Our target is a LysM domain-containing protein from Planctomycetota, and the sequence we work with may be just one domain of it. The site is a mostly helical patch, where a small nonpolar surface lies among polar side chains.

Here is the target: MNLLNLICSLSVLLAPASAPAPAAHEAIAHVAPVSVQDAAVPGRDWILKSGDNICGLKEASQISSPAVVDWQALLDATPEMKKLRDQKIDANSPEGIQLTNDATNRVTQACETIRAQQGHCSIWKTIRHKDGRAVSDVTDLVKAQL

And here is the starting design, a minibinder of 70 residues: QSVEEVFKSVVQYLRRKYKSYSFLDEDFNFKGDSKKWAEVFLKLLEQRAKKDPDPEIQKYIRKLKKILSQ

Everything we say about binding is inferred from computed structures, and nothing has been measured.

On the target, the site takes in Asn92 and Ser93 in a loop, the helical residues Pro94, Ile97, Gln98, Thr100, Asn101, Thr104 and Asn105, and the more distant Gly51. The binder meets it with a loop, carrying Lys19, Phe23, Leu24 and Phe28, and with its second helix, carrying Lys36, Trp37, Val40, Leu44 and Gln47. Each trial makes one or more replacements in the binder and is compared with the best design so far, which we call the parent.

We begin with Gln47 to Asn, in the second helix, and it is predicted to be deleterious. The glutamine hydrogen bonds to the target's Asn101 and Asn105, whereas the asparagine only grazes them. Both side chains end in an amide, but asparagine is one carbon shorter, so the likely problem is reach. We keep the starting design.

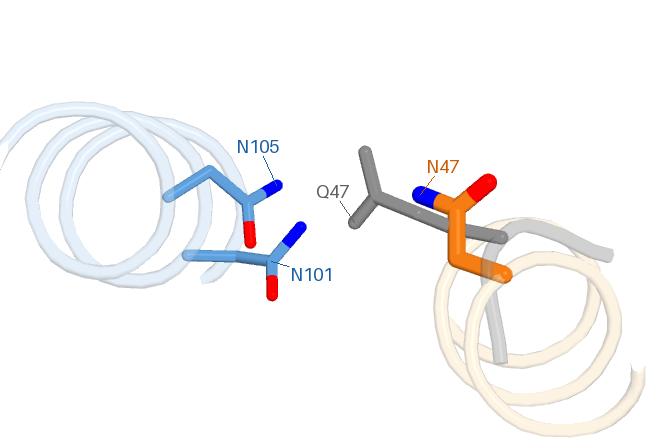
Gln47 to Asn beside the target's Asn101 and Asn105, with the old side chain gray, the new one orange and target residues blue. These views use one predicted model apiece and draw its polar contacts as dashes; the text counts only contacts that most of the models share.

Trial 2 combines Lys19 to Pro with Lys36 to Glu, and the pair is predicted to be beneficial. Position 19, in the loop, rests on the target's Gly51 both before and after, and position 36 stays against Pro94. Proline may steady the loop, or the lower positive charge may help, but the contacts offer no explanation and we cannot divide the credit. Both replacements pass into the new parent.

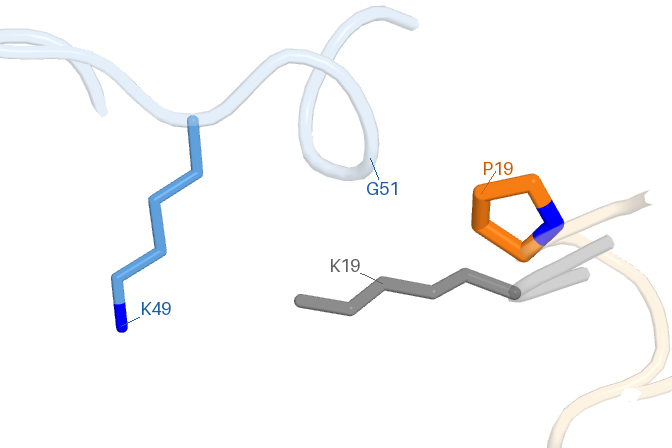
Lys19 to Pro, with the target's Lys49 and Gly51.

Next comes Phe28 to Leu, which is predicted to be helpful. This loop position lies against the target's Asn92 and Ile97 with either side chain. Since the partners are unchanged, we can only infer that a smaller aliphatic group fits this spot more comfortably than a flat ring. Leu28 joins Pro19 and Glu36 in the parent.

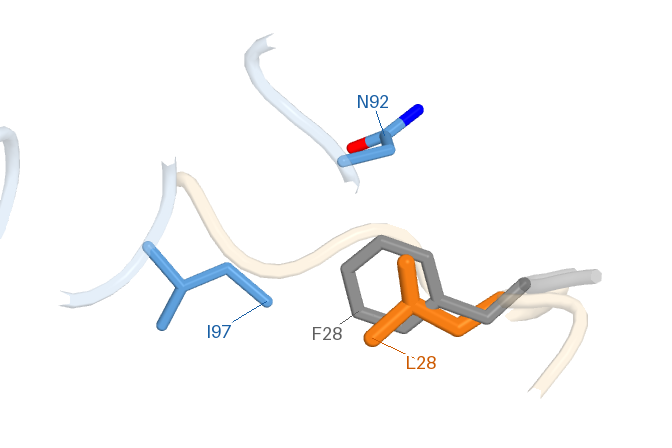
Phe28 to Leu, next to the target's Asn92 and Ile97.

In trial 4, Val6 to Ile together with Leu28 to Met is predicted to be neutral. Position 6, in the first helix, has no lasting contact with the target in either form. Methionine at 28 keeps the contact with Ile97 and gives up the one with Asn92, which suggests that a flexible nonpolar chain is enough here. With nothing gained, neither replacement is kept.

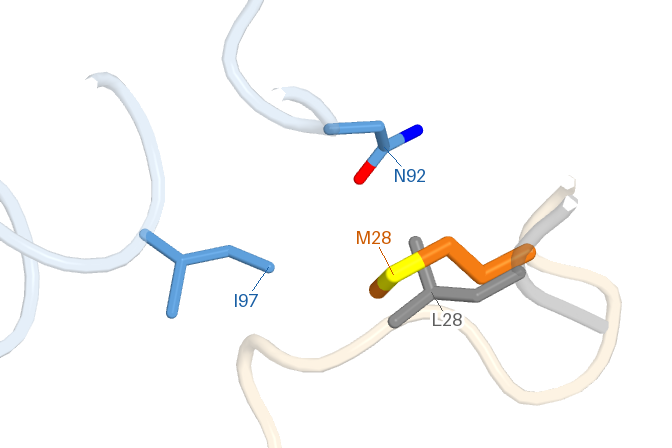
Leu28 to Met, with the target's Asn92 and Ile97.

Trial 5, Gln47 to Met, is predicted to be strongly deleterious. Methionine has the length of glutamine without the amide. The hydrogen bonds to Asn101 and Asn105 go, the pose shifts, and Met47 ends up against the target's Pro94 and Gln98.

The binder's loop feels this too. Pro19 leaves Gly51, Leu24 leaves Ile97, and Tyr21 trades the hydrogen bond it makes to Asn101 in the parent for contact with Ile97. Ser20 now bonds to Asn101 and touches Thr104, but that does not make up the loss. The amide at 47 seems to help hold the binder in register.

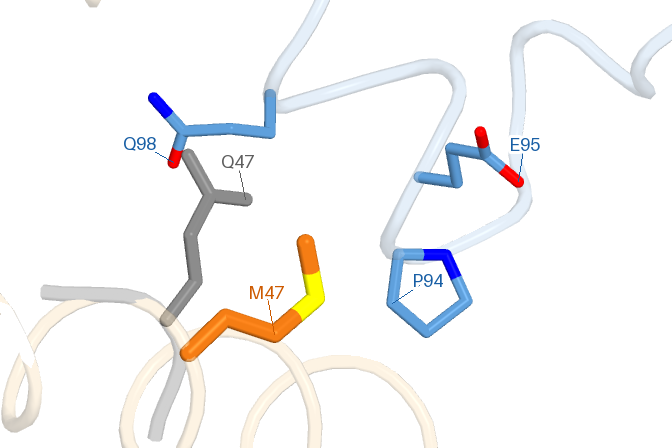
Gln47 to Met, with the old binder laid onto the new pose near the target's Pro94, Glu95 and Gln98.

Trial 6 makes two loop replacements, Phe23 to Val and Asp25 to Asn, and is predicted to be very harmful. In the parent, the Phe23 ring lies across the target's Ile97, Thr100 and Asn101, while valine finds no steady partner. Position 25 just brushes Asn92 either way. Contacts also disappear between Pro19 and Gly51 and between Val40 and Gln98. We suspect the missing ring, though this trial alone cannot separate the two replacements.

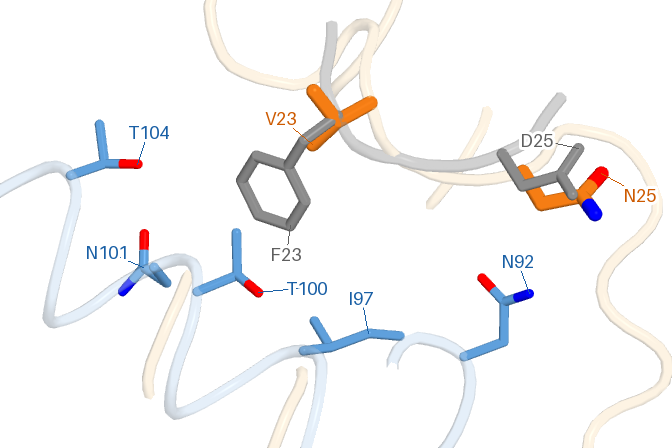
Phe23 to Val and Asp25 to Asn, facing the target's Asn92, Ile97, Thr100, Asn101 and Thr104.

Phe23 to Met, made alone in trial 7, is predicted to be highly deleterious. Methionine still reaches Thr100 but loses Ile97 and Asn101. It is nonpolar and fairly large, so the inference is that shape matters: a thin chain cannot cover the surface that a broad ring does.

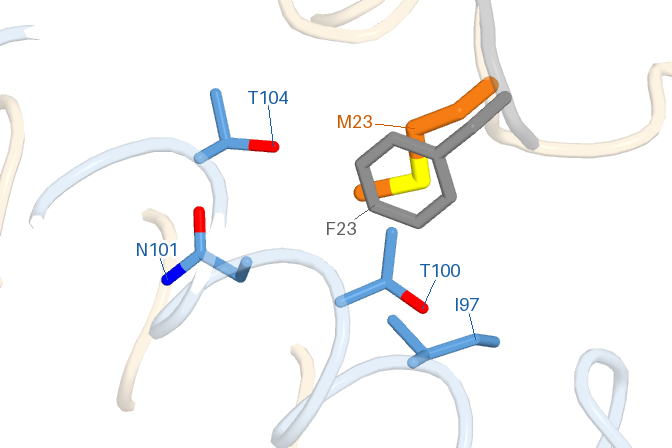
Phe23 to Met, with the target's Ile97, Thr100, Asn101 and Thr104.

In trial 8 we have Leu28 to Phe along with Gln47 to Met, a combination predicted to be severely harmful. The restored phenylalanine touches Asn92 and Ile97, as leucine does. Met47 this time rests on Asn105, without either of glutamine's hydrogen bonds. The result agrees with trials 3 and 5, where each of these residues fared worse than the one the parent carries.

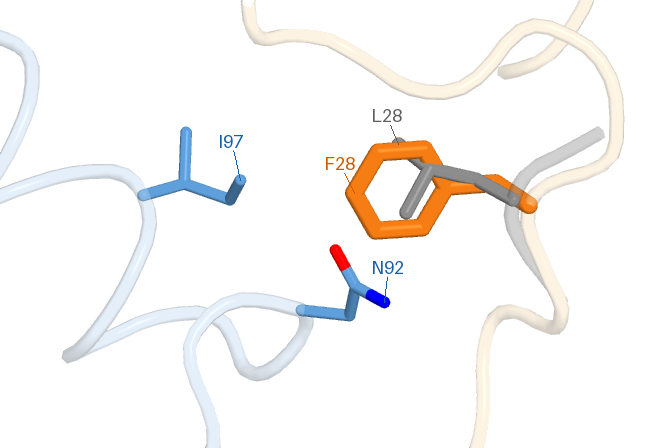
Leu28 to Phe, beside the target's Asn92 and Ile97.

Trial 9 changes Leu44 to Thr in the second helix, and the replacement is predicted to be harmful. Leucine sits against the target's Asn101, which the shorter threonine hardly reaches. Tyr21 picks up some packing on Asn101, but Val40 loses Gln98. Even a polar target residue can benefit from a nonpolar neighbour, and leucine probably fills this space better. Threonine is also less at home in a helix.

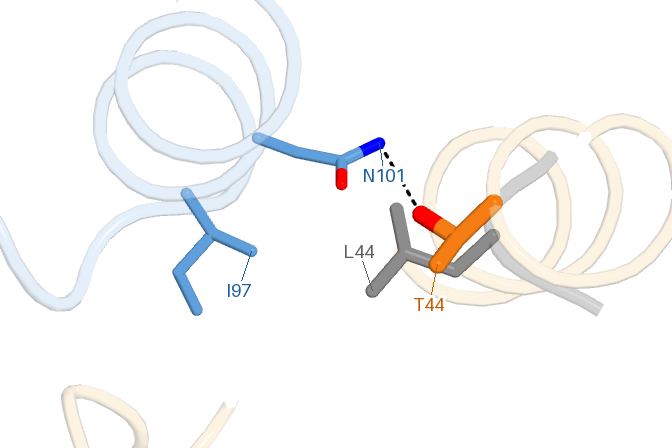
Leu44 to Thr, with the target's Ile97 and Asn101.

For trial 10, Asp25 to Ser with Gln47 to Leu is predicted to be deleterious. Position 25 remains at the fringe of Asn92. Leucine at 47 has no polar group to offer the two asparagines and makes only glancing contact with Asn101, and Tyr21 loses its hydrogen bond as well. This fits the other results at 47, although a share for Ser25 cannot be excluded.

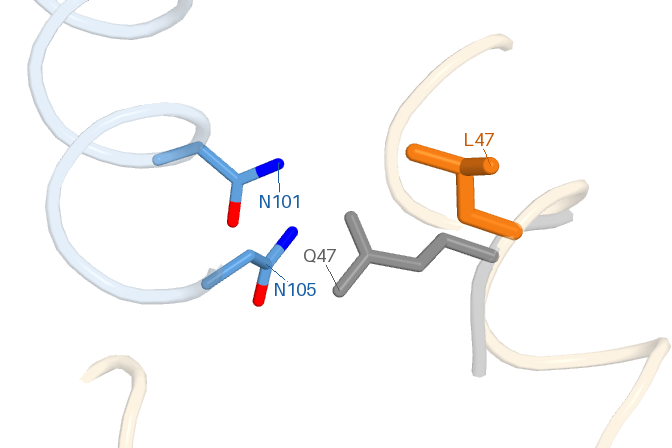
Gln47 to Leu, near the target's Asn101 and Asn105.

Phe41 to Leu, in trial 11, is predicted to be harmless. Although position 41 is in the second helix, neither side chain makes steady contact with the target. The binder apparently accepts a smaller nonpolar residue here, but it is no improvement, and the parent keeps Phe41.

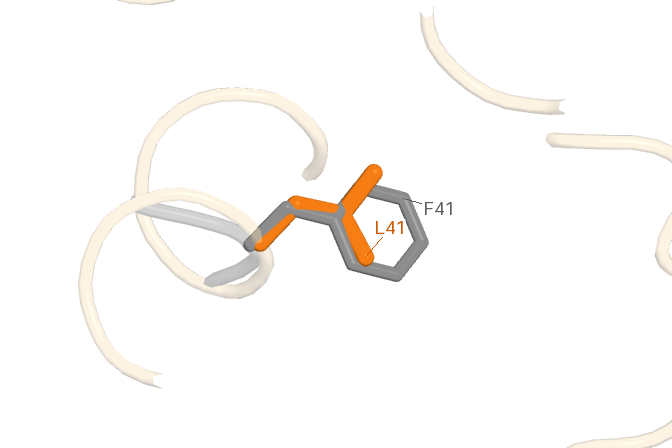
Phe41 to Leu, with no target residue close enough to be drawn.

Trial 12 takes Leu24 to Ile and is predicted to be neutral. Both isomers lie against the target's Ile97, so a nonpolar contact of similar size survives. Notice that the hydrogen bond from Tyr21 to Asn101 is lost with no clear penalty, which suggests that it is dispensable. Leu24 stays.

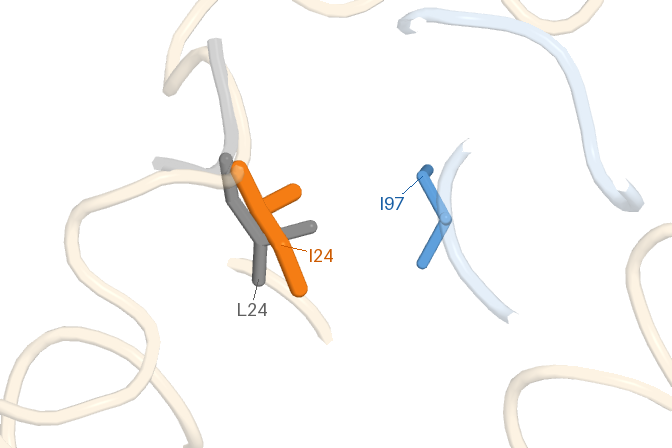
Leu24 to Ile, next to the target's Ile97.

With Glu36 to Gln, trial 13 is predicted to be harmless. Glutamine rests on the target's Pro94 just as glutamate does, and as lysine did at the start. Proline has no charge to pair with, so the contact presumably uses the carbon chain that all three share. The negative charge seems unnecessary, though the parent retains it.

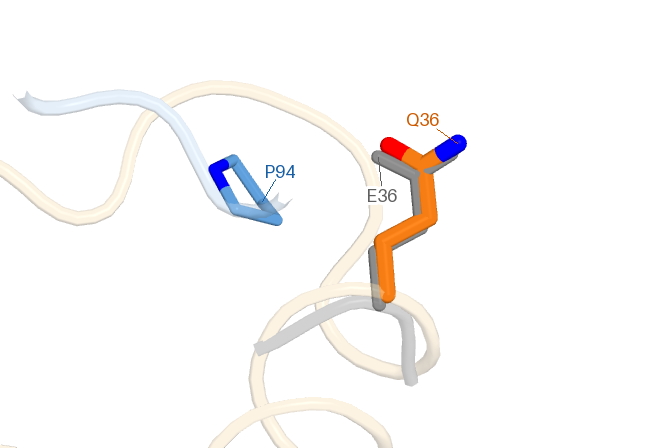
Glu36 to Gln, with the target's Pro94.

Trial 14 is Phe23 to Leu, and it is predicted to be strongly harmful. Leucine holds none of the ring's contacts with Ile97, Thr100 and Asn101. Compare this with position 28, where the very same replacement helped. A few residues apart in one loop, two phenylalanines appear to face quite different demands, and at 23 a nonpolar side chain is not sufficient.

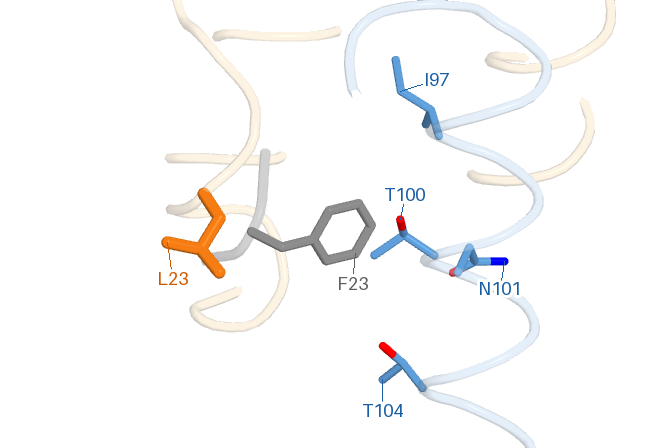
Phe23 to Leu, facing the target's Ile97, Thr100, Asn101 and Thr104.

In trial 15, Pro19 to Ala and Lys43 to Ser are together predicted to be neutral. Alanine keeps the contact with Gly51. In the second helix, Lys43 lies along the target's Gln98, and serine makes a hydrogen bond to that residue instead. So a new hydrogen bond need not mean a better design. Both positions look tolerant, unless their effects cancel, and the parent is unchanged.

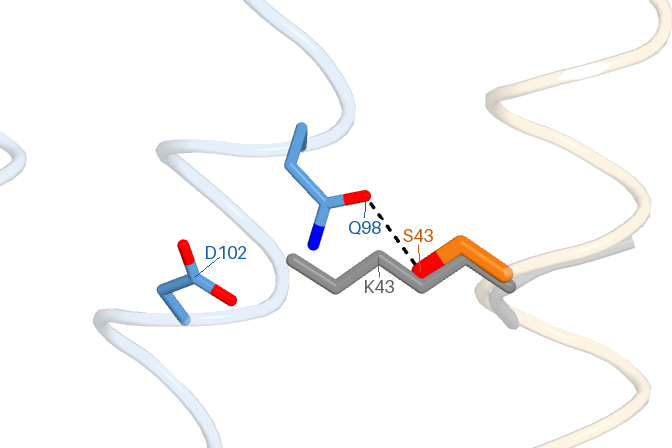
Lys43 to Ser, with the target's Gln98 and Asp102.

Trial 16, Leu28 to Tyr, is predicted to be deleterious. Tyrosine touches the same Asn92 and Ile97, so the contacts alone do not account for the result. But both aromatic residues now fall behind leucine here, while methionine kept pace in its paired trial. A rigid ring is probably an awkward fit at this position.

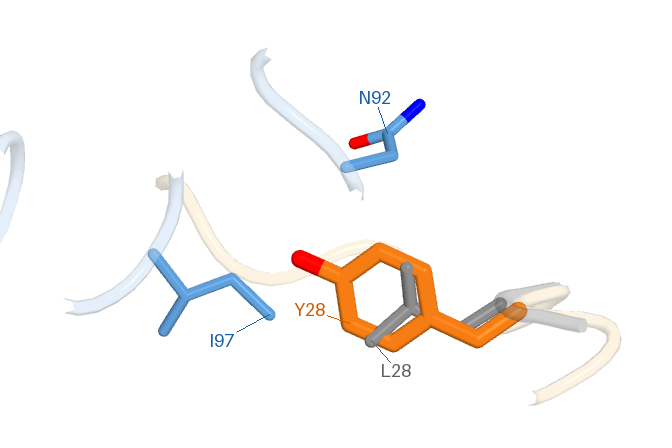
Leu28 to Tyr, beside the target's Asn92 and Ile97.

Tyr21 to Trp, in trial 17, is predicted to be harmful. Tyrosine hydrogen bonds to Asn101, whereas tryptophan spreads over Ile97, Thr100 and Asn101, the very surface Phe23 occupies in the parent. Phe23 loses Ile97 and Asn101 and now touches the target's Ala91, and Pro19 comes off Gly51. The design gains a backbone hydrogen bond between Asp25 and Asn92, and contact between Phe41 and Ile97, yet still falls behind. The likely cost is that the larger ring crowds Phe23 out of its place.

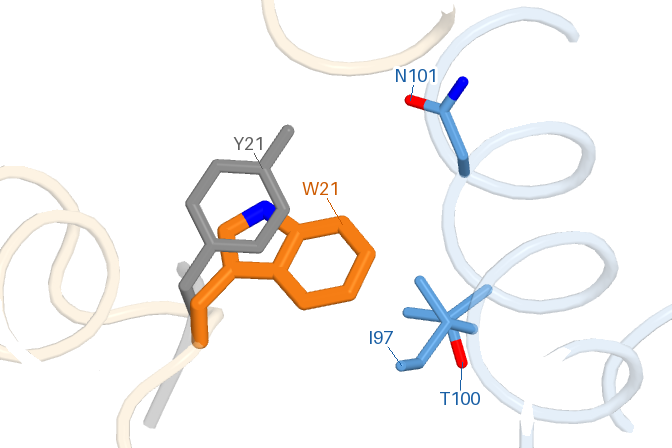
Tyr21 to Trp, with the old binder laid onto the new pose near the target's Ile97, Thr100 and Asn101.

In trial 18, Phe23 to Glu is predicted to be severely deleterious. Glutamate makes no lasting contact where the ring covered Ile97, Thr100 and Asn101. None of these offers a positive partner for a carboxylate. Since uncharged replacements also fare badly, however, the loss of the ring is the simplest explanation.

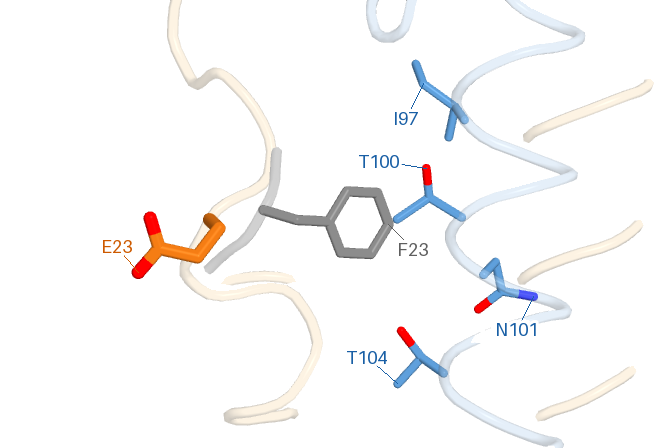
Phe23 to Glu, with the target's Ile97, Thr100, Asn101 and Thr104.

Trial 19 pairs Phe23 to Asp with Glu36 to Leu and is predicted to be harmful. The binder adopts a different pose, in which Asp23 has no steady contact and Leu36 lies on the target's Thr100 instead of Pro94. The penalty is smaller than in the other trials at 23, but with two replacements and a new pose, we cannot say that leucine compensates. Neither is kept.

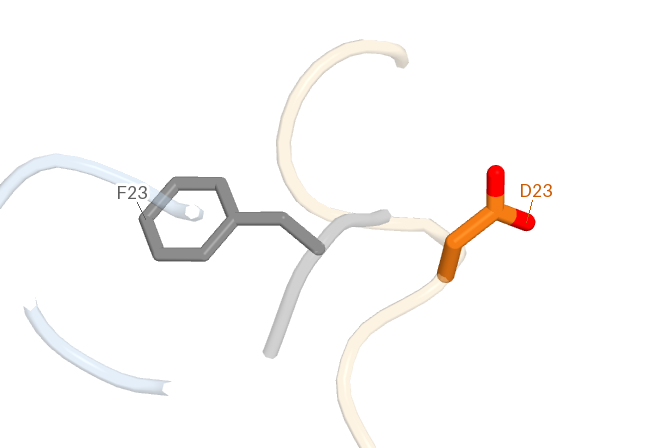
Phe23 to Asp, with the old binder laid onto the new pose and no target residue close enough to be drawn.

The best design overall is therefore the parent from trial 3, carrying Lys19 to Pro, Lys36 to Glu and Phe28 to Leu. It is predicted to be far better than the start, and its interface is modelled with confidence.

Its sequence is: QSVEEVFKSVVQYLRRKYPSYSFLDEDLNFKGDSKEWAEVFLKLLEQRAKKDPDPEIQKYIRKLKKILSQ

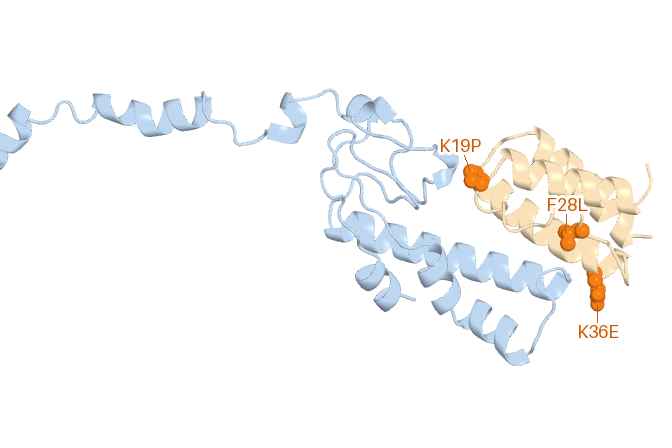
The whole final complex, with the target pale blue, the binder pale orange and the side chains that differ from the start as orange spheres.

So what does this target want from a binder? The predictions favor two features most clearly: a broad phenylalanine ring at binder position 23, covering the target's Ile97, Thr100 and Asn101, and a glutamine at 47, long and polar enough to hydrogen bond to Asn101 and Asn105.

Around them, the predictions favor aliphatic side chains: leucine at 44 against Asn101, leucine or isoleucine at 24 against Ile97, and leucine, or perhaps methionine, at 28. Trp37 and Val40 complete the modelled cover over Pro94 and Ile97, though neither was varied. Positions 19, 36 and 43 appear to allow more choice, with Pro19 and Glu36 helpful as a pair.

By the same predictions, we should avoid giving up the ring at 23, shortening the side chain or removing the amide at 47, and putting a short polar residue at 44. We should also avoid an aromatic residue at 28, and extra bulk at 21 that competes for the surface under Phe23.